A minibinder against a Hymenobacter antibiotic biosynthesis monooxygenase

The target is an antibiotic biosynthesis monooxygenase from Hymenobacter, with the sequence: MKEDPRICLTVHYWAQSGRSAEVIAFLRMVALGNAQEPGMLDFQVYQAECDPHRILVYEVFVDQAGLDAHRASDHYDTYVRGGVFPLLRERTVEAYRPAFYQP

The starting minibinder has the sequence: DEFFRRFESKEEIREMLSALKIVFRLLMKRLYRAEASDDGNDPRYPVIRRRLRSLAESLRYLRRHYGHIYIPDSELEEFEAEIDEVLRQYFRR

Folding the sequences together gives this model.
Amino acid sequence: MKEDPRICLTVHYWAQSGRSAEVIAFLRMVALGNAQEPGMLDFQVYQAECDPHRILVYEVFVDQAGLDAHRASDHYDTYVRGGVFPLLRERTVEAYRPAFYQP
Amino acid sequence: DEFFRRFESKEEIREMLSALKIVFRLLMKRLYRAEASDDGNDPRYPVIRRRLRSLAESLRYLRRHYGHIYIPDSELEEFEAEIDEVLRQYFRR
């Protein structure tokens, strides 16, 4: 049986005080750029109810090549590396394999 | 699906413009530091040029799709002209 090649990421951003709206705005710019990526299957951004400085990004890529292309893209370099990262206290990334999908 | 391309709120568009301006200010700061090194081959130059071009493309996208709705065209045109002038001055654009 073939394994599902999809890669799921959770990305946790802790924005510096007062900078969460700007972090989210940069992530909107990333989302606009994602339209050029056939390997990007899902990109969702959430803000924590208990702390507006905590931001969760959920991403699904068709495979490793899709993830690699995302990280090599101009919009990632400009808006994630050049925009989001300077505004953060902390960031973490965790990767997951699909366990199952509800059809 | 239609949700991926649904039109954005006025506040979201304005925050995207604010974010573009922040990136521009950070890039100019780095550009001045690279210029101060007095090294025409400073490795920061290719990164700065690439990001300035990407910023200009994002701004053109915003103007095309949202400018007439949420942001005065003159504000977007002035910002785009500023980015293009930096590209011309430092990178022969």
């Amino acid at each position: 049986m073939k394994e599902d090649p999809r890669i799921c990421l959770t990305v946790h951003y802790w924005a510096q005080s007062g900078r969460s709206a700007e972090v989210i705005a940069f992530l909107r710019m990333v989302a606009l750029g994602n339209a050029q990526e056939p390997g990007m299957l899902d990109f969702q951004v959430y803000q924590a109810e208990c702390d507006p400085h905590r931001i969760l990004v959920y991403e699904v890529f068709v495979d490793q090549a899709g993830l690699d292309a995302h990280r090599a893209s101009d919009h990632y370099d400009t808006y994630v590396r050049g925009g989001v990262f300077p505004l953060l206290r902390e960031r973490t990334v965790e990767a997951y394999r699909p366990a199952f999908y509800q059809p | 699906d239609e949700f991926f391309r649904r039109f954005e709120s006025k506040e979201e568009i304005r925050e995207m413009l604010s974010a573009l301006k922040i990136v521009f200010r950070l890039l100019m700061k780095r550009l001045y530091r690279a210029e101060a090194s007095d090294d025409g081959n400073d490795p920061r130059y290719p990164v700065i040029r690439r990001r300035l071009r990407s910023l200009a493309e994002s701004l053109r996208y915003l103007r095309r799709h949202y400018g007439h709705i949420y942001i005065p065209d003159s504000e977007l045109e002035e910002f785009e002209a500023e980015i293009d002038e930096v590209l011309r001055q430092y990178f022969r654009r």

All structures and binding effects described here are computed predictions, and none has been measured.

The first variant combines the binder edits R6F, V23L and L55V, which together are predicted to be beneficial for binding. On helix 1, Leu23 rests against target Phe26 and Tyr79 as valine did, and its greater length may fit these aromatic rings better. On helix 2, Val55 only grazes target Thr78 and Tyr79. In the binder's opening loop, Phe6 brushes target Ala31 and Ala35, where arginine had no lasting contact, and the neighbouring Phe7 gains packing against target Arg28. No edit can be credited alone, and all three pass into the reference, the running best design on which each variant is built.

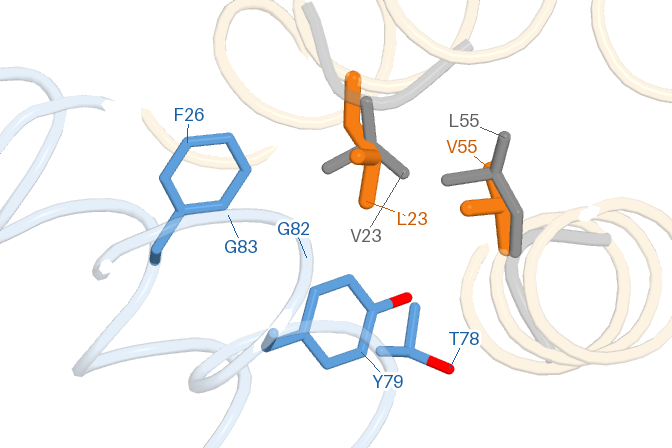
V23L and L55V near target Phe26, Thr78 and Tyr79, with old side chains in gray, new ones in orange and target residues in blue. Each close-up shows one of several predicted models, with close polar atoms joined by dashes; the description keeps to bonds found in a majority of the models.

F7Y, R51F and V55I together give a far worse predicted binder. In the reference, Arg51 of helix 2 forms a salt bridge with target Asp77 and a hydrogen bond to its backbone, neither of which a phenylalanine side chain can supply. That loss is a plausible cause, but the variant cannot be placed reliably on the target, so its contacts are unknown. The reference stands.

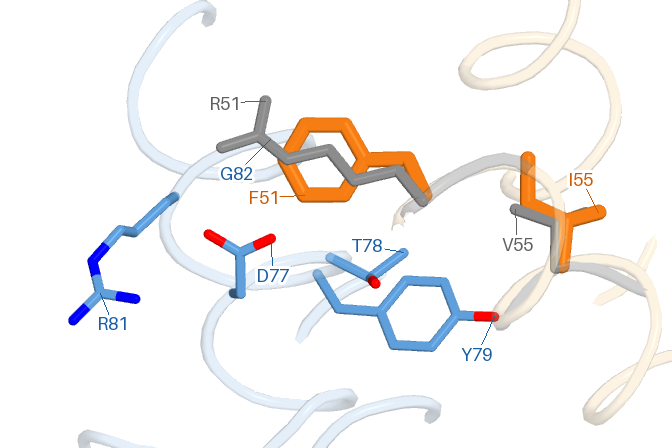
R51F and V55I, superimposed on the reference pose, beside target Asp77, Thr78 and Tyr79.

The pair F7W and S58T can be called a gain for predicted binding. On helix 2, Thr58 keeps the hydrogen bond that serine made to target Tyr79 and adds packing against target Met29, as suits a residue with both a hydroxyl and a methyl group. Trp7 has no persistent contact, whereas Phe7 lay against target Arg28 and Leu32. The threonine therefore offers the readier explanation, although it is not tested alone. Both edits enter the reference.

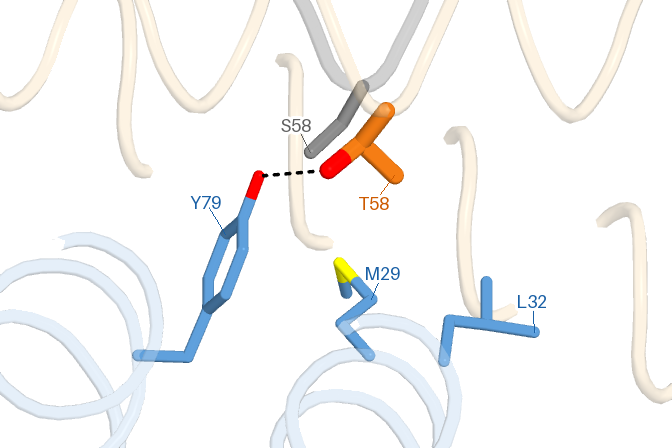
S58T beside target Met29, Leu32 and Tyr79.

Combining I22R, L23K and R50Y is expected to disfavor complex formation strongly, and the edits are dropped. No dependable pose emerges, so only the old contacts offer clues. Lysine brings a charge to the site where Leu23 meets target Phe26 and Tyr79, and tyrosine cannot reproduce the salt bridge from Arg50, on helix 2, to target Asp77. Ile22, on helix 1, only skims target Glu22 and has less to lose.

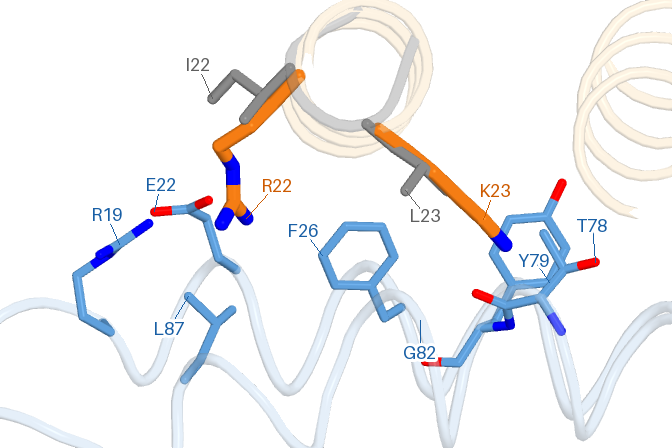
L23K and I22R, superimposed on the reference pose, near target Glu22, Phe26 and Tyr79.

For binding to the target, the set E12Y, I22L and R51F is predicted to be highly detrimental. It removes the charges behind the salt bridges from Glu12, on helix 1, to target Arg28 and from Arg51 to target Asp77. Both helices may thus lose an anchor, though the modelled complex is too uncertain to show it. The reference is unchanged.

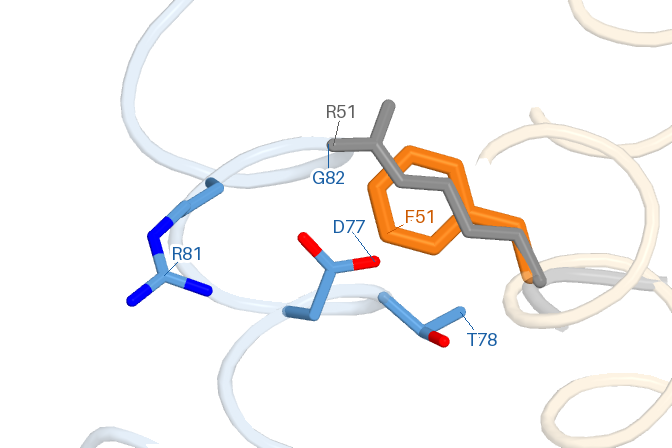
R51F, superimposed on the reference pose, near target Asp77, Thr78 and Arg81.

V47H with R51H makes a much poorer binder in the predictions and is not retained. On helix 2, Val47 had only a glancing contact with target Asp77, and His47 has none that persists. His51 still hydrogen-bonds to target Asp77 and lies against it and Thr78, but the salt bridge and the bond to the backbone are gone. This suggests that a shorter, largely uncharged side chain cannot stand in for arginine, even when it is polar.

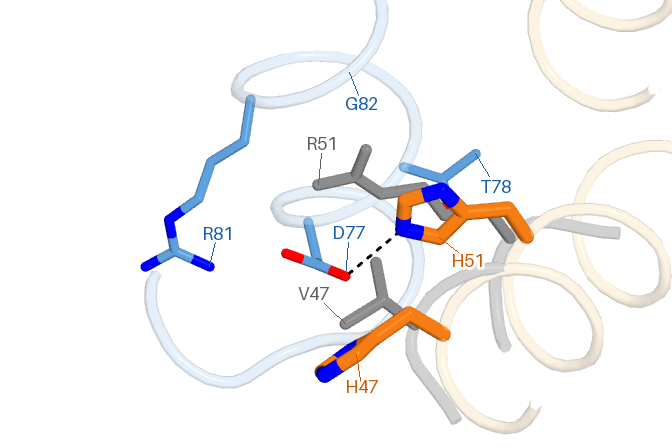
R51H and V47H beside target Asp77, Thr78 and Arg81.

The single edit Y61H is best described as neutral for predicted binding. Histidine leans on target Leu32 from helix 2 just as tyrosine does, so either ring appears adequate for this contact. The reference keeps Tyr61.

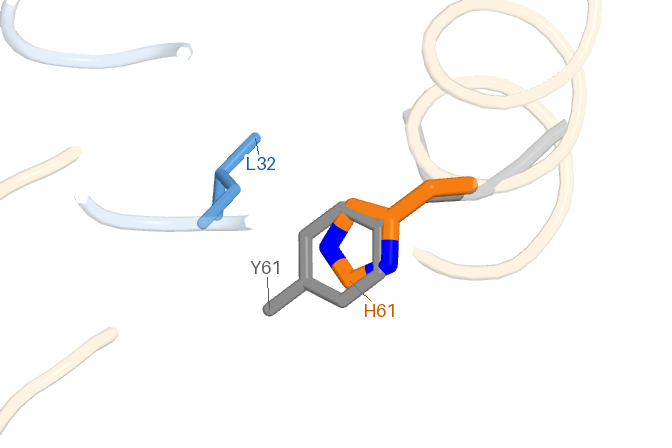
Y61H beside target Leu32.

I22V with L23Y likely disfavors complex formation, by the computed comparison. Val22 gives up the marginal contact with target Glu22. Tyr23 stays on target Phe26 but leaves Tyr79 for Thr78 and Gly82, hydrogen-bonding to the Thr78 backbone. Meanwhile, binder Arg51 loses its bond to the backbone of target Asp77, and binder Thr58 its packing on target Met29. The larger ring seems to win its hydrogen bond at the expense of the surrounding fit, and neither edit is kept.

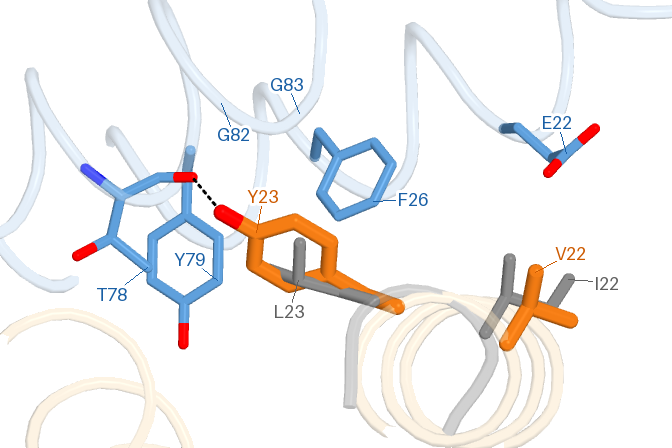
L23Y and I22V near target Glu22, Phe26, Thr78 and Tyr79.

For modelled binding, L23S with R51H is severely detrimental, and the reference stays. The variant finds no trustworthy position on the target. Serine is probably too small and polar to cover target Phe26 and Tyr79 as leucine does, while histidine again removes the charge facing target Asp77.

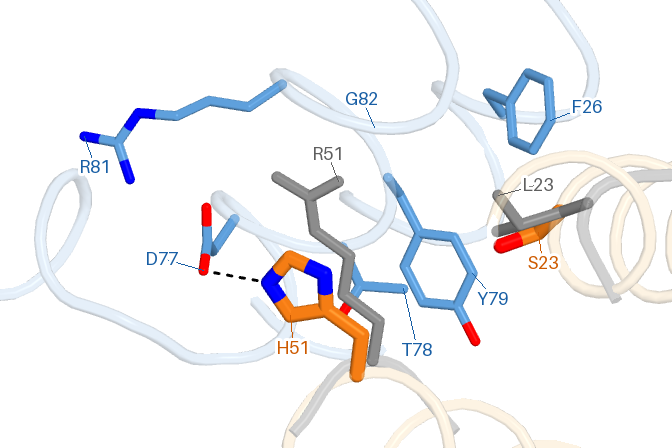
R51H and L23S, superimposed on the reference pose, near target Phe26, Asp77 and Tyr79.

I13L, D39E and I71A yield a worse predicted binder and are set aside. Binder position 13 lies in helix 1 and the others in loops, and none holds a contact with the target before or after. Binder Thr58 even gains packing against target Tyr79, so the contacts do not explain the decline.

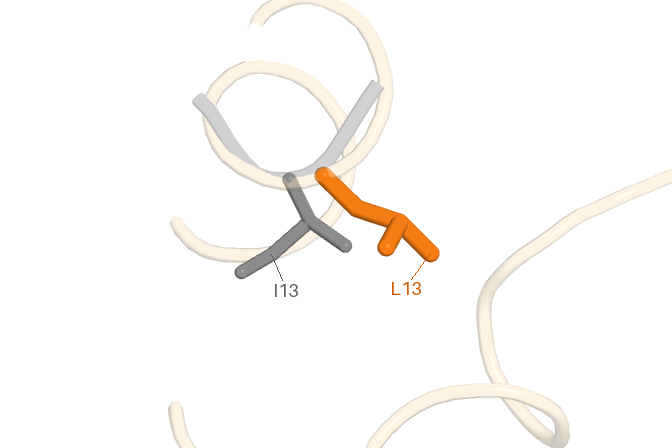
I13L, with no target residue near enough to be drawn.

E12K with T58S counts as a large loss for predicted binding. Lys12 still lies along target Arg28, but a salt bridge has become a close approach of like charges. Ser58 keeps the hydrogen bond to target Tyr79 and loses the packing on target Met29. Repulsion and the missing methyl group may both contribute, and the reference retains Glu12 and Thr58.

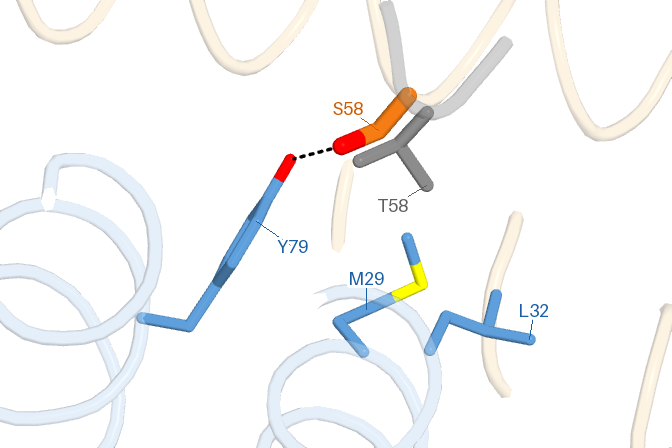
T58S beside target Met29, Leu32 and Tyr79.

Together, E12V, R50E and Y61E are expected to disfavor complex formation greatly. Val12 touches target Arg28 without pairing with its charge. Glu50 forfeits the salt bridge to target Asp77 and sets a negative charge near target Asp74, while Glu61 abandons target Leu32. Added packing between binder Thr58 and target Tyr79 apparently cannot compensate, and the edits are discarded.

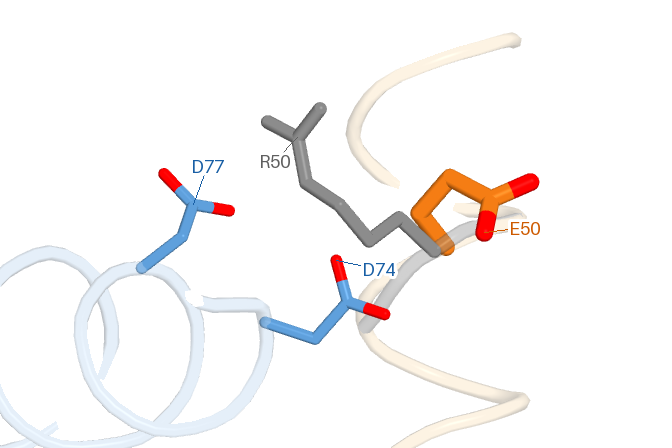
R50E beside target Asp74 and Asp77.

For binding to the target, S54T is computed to be beneficial. On helix 2, Ser54 already lay against target Thr78 and hydrogen-bonded to it, with a backbone hydrogen bond to target Tyr79 as well. Threonine preserves all of this and adds packing against Tyr79. Since the edit is made alone, the gain belongs to it, probably because the methyl group extends nonpolar contact without displacing the hydroxyl. Thr54 joins the reference.

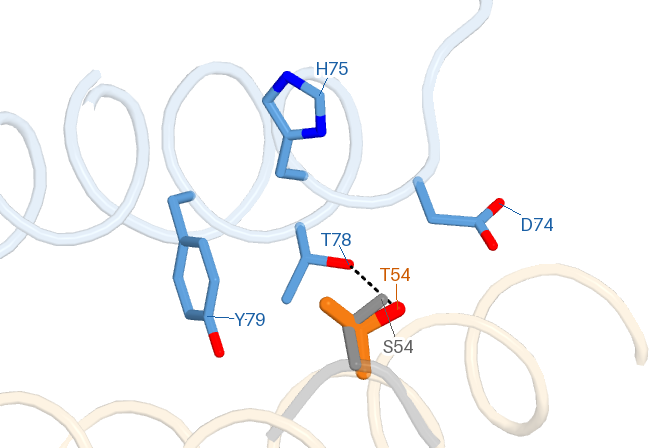
S54T among target Asp74, His75, Thr78 and Tyr79.

K29A with R51M produces a far worse binder as modelled, and is not carried forward. Binder position 29, on helix 1, has no stable target contact with either residue. Met51 exchanges the polar bonds to target Asp77 for packing across target Phe26, Thr78, Tyr79 and Gly82. The binder shifts, and its Glu15 replaces Glu12 as the salt-bridge partner of target Arg28, which suggests that Arg51 helps to position the whole interface.

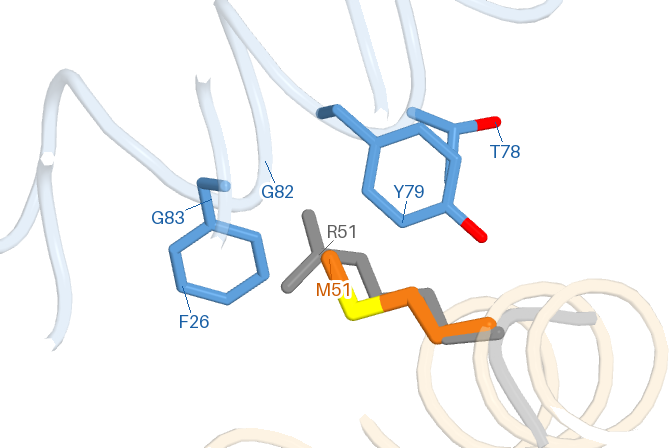
R51M near target Phe26, Thr78 and Tyr79, with the old binder superimposed on the new pose.

R51M by itself must also be called a large loss for predicted binding. Methionine settles on the same target residues, the binder again shifts, and its Glu12 again parts from target Arg28. The preceding result therefore needs no contribution from K29A. Added hydrophobic contact appears a poor substitute for the bonds to target Asp77, and Arg51 remains.

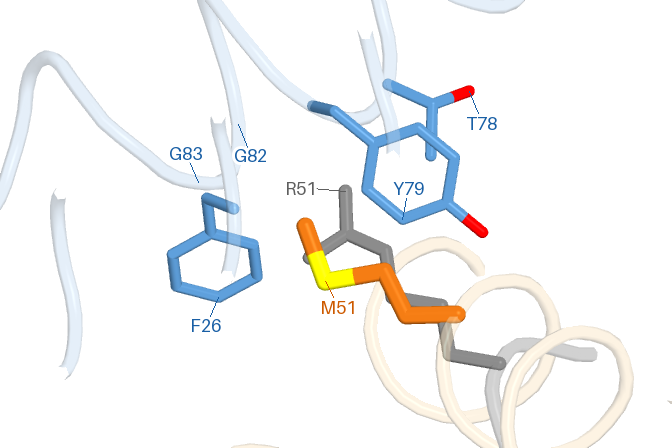
R51M near target Phe26, Tyr79 and Gly82, with the old binder laid over the new pose.

V55F likely disfavors formation of the modelled complex. Phenylalanine presses against target Thr78 and Tyr79, which valine scarcely reaches, and no contact is seen to be lost. The contacts alone do not account for the result, though the bulky ring may crowd this site. The reference keeps Val55.

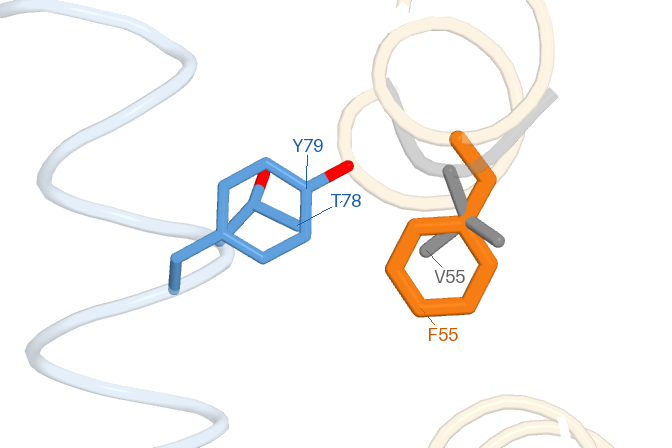
V55F beside target Thr78 and Tyr79.

For predicted binding, Y32R with R51M is strongly detrimental. Neither tyrosine nor arginine at binder position 32, on helix 1, engages the target steadily. Met51 once more leaves target Asp77 for the surface around Phe26 and Tyr79, and the binder adopts a different pose. R51M is probably enough to explain the outcome, and neither edit is adopted.

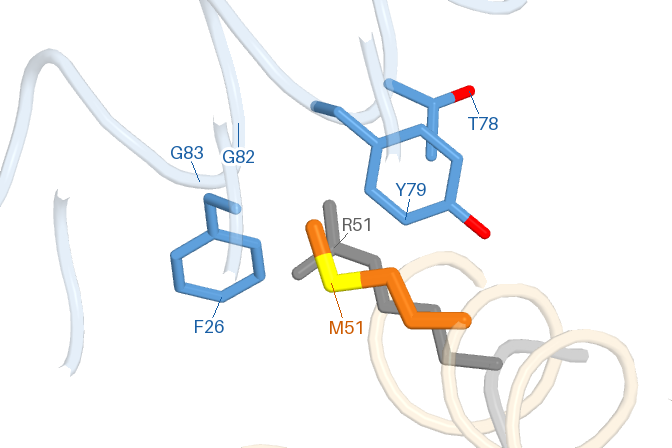
R51M near target Phe26, Thr78 and Gly82, with the old binder aligned to the new pose.

The best design overall carries R6F, F7W, V23L, S54T, L55V and S58T. It has a confidently modelled interface and is predicted to bind far better than the starting design. Its sequence is: DEFFRFWESKEEIREMLSALKILFRLLMKRLYRAEASDDGNDPRYPVIRRRLRTVAETLRYLRRHYGHIYIPDSELEEFEAEIDEVLRQYFRR

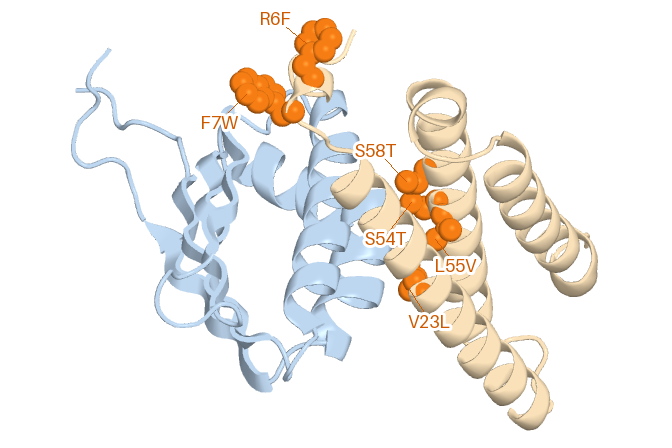
The whole final complex, with the target in pale blue, the binder in pale orange and side chains that differ from the start as orange spheres.

The predictions favor a binder whose two helices cover target Phe26, Met29 and Tyr79 with side chains of moderate size. On helix 1, Met16, Ala19, Leu20 and Leu23 supply the nonpolar surface. On helix 2, threonines at positions 54 and 58 combine packing with hydrogen bonds to target Thr78 and Tyr79, although only Thr54 is shown to help in isolation. Either tyrosine or histidine at binder position 61 serves against target Leu32.

Around this core, the predictions favor complementary charge: Glu12 facing target Arg28, Arg50 near target Asp74 and Asp77, and, with the clearest evidence, Arg51 bonded to target Asp77. They argue against replacing Arg51 or placing phenylalanine at binder position 55. On the less direct evidence of combined edits, they also argue against removing or reversing the binder's charges at positions 12 and 50, and against lysine, serine or tyrosine at position 23.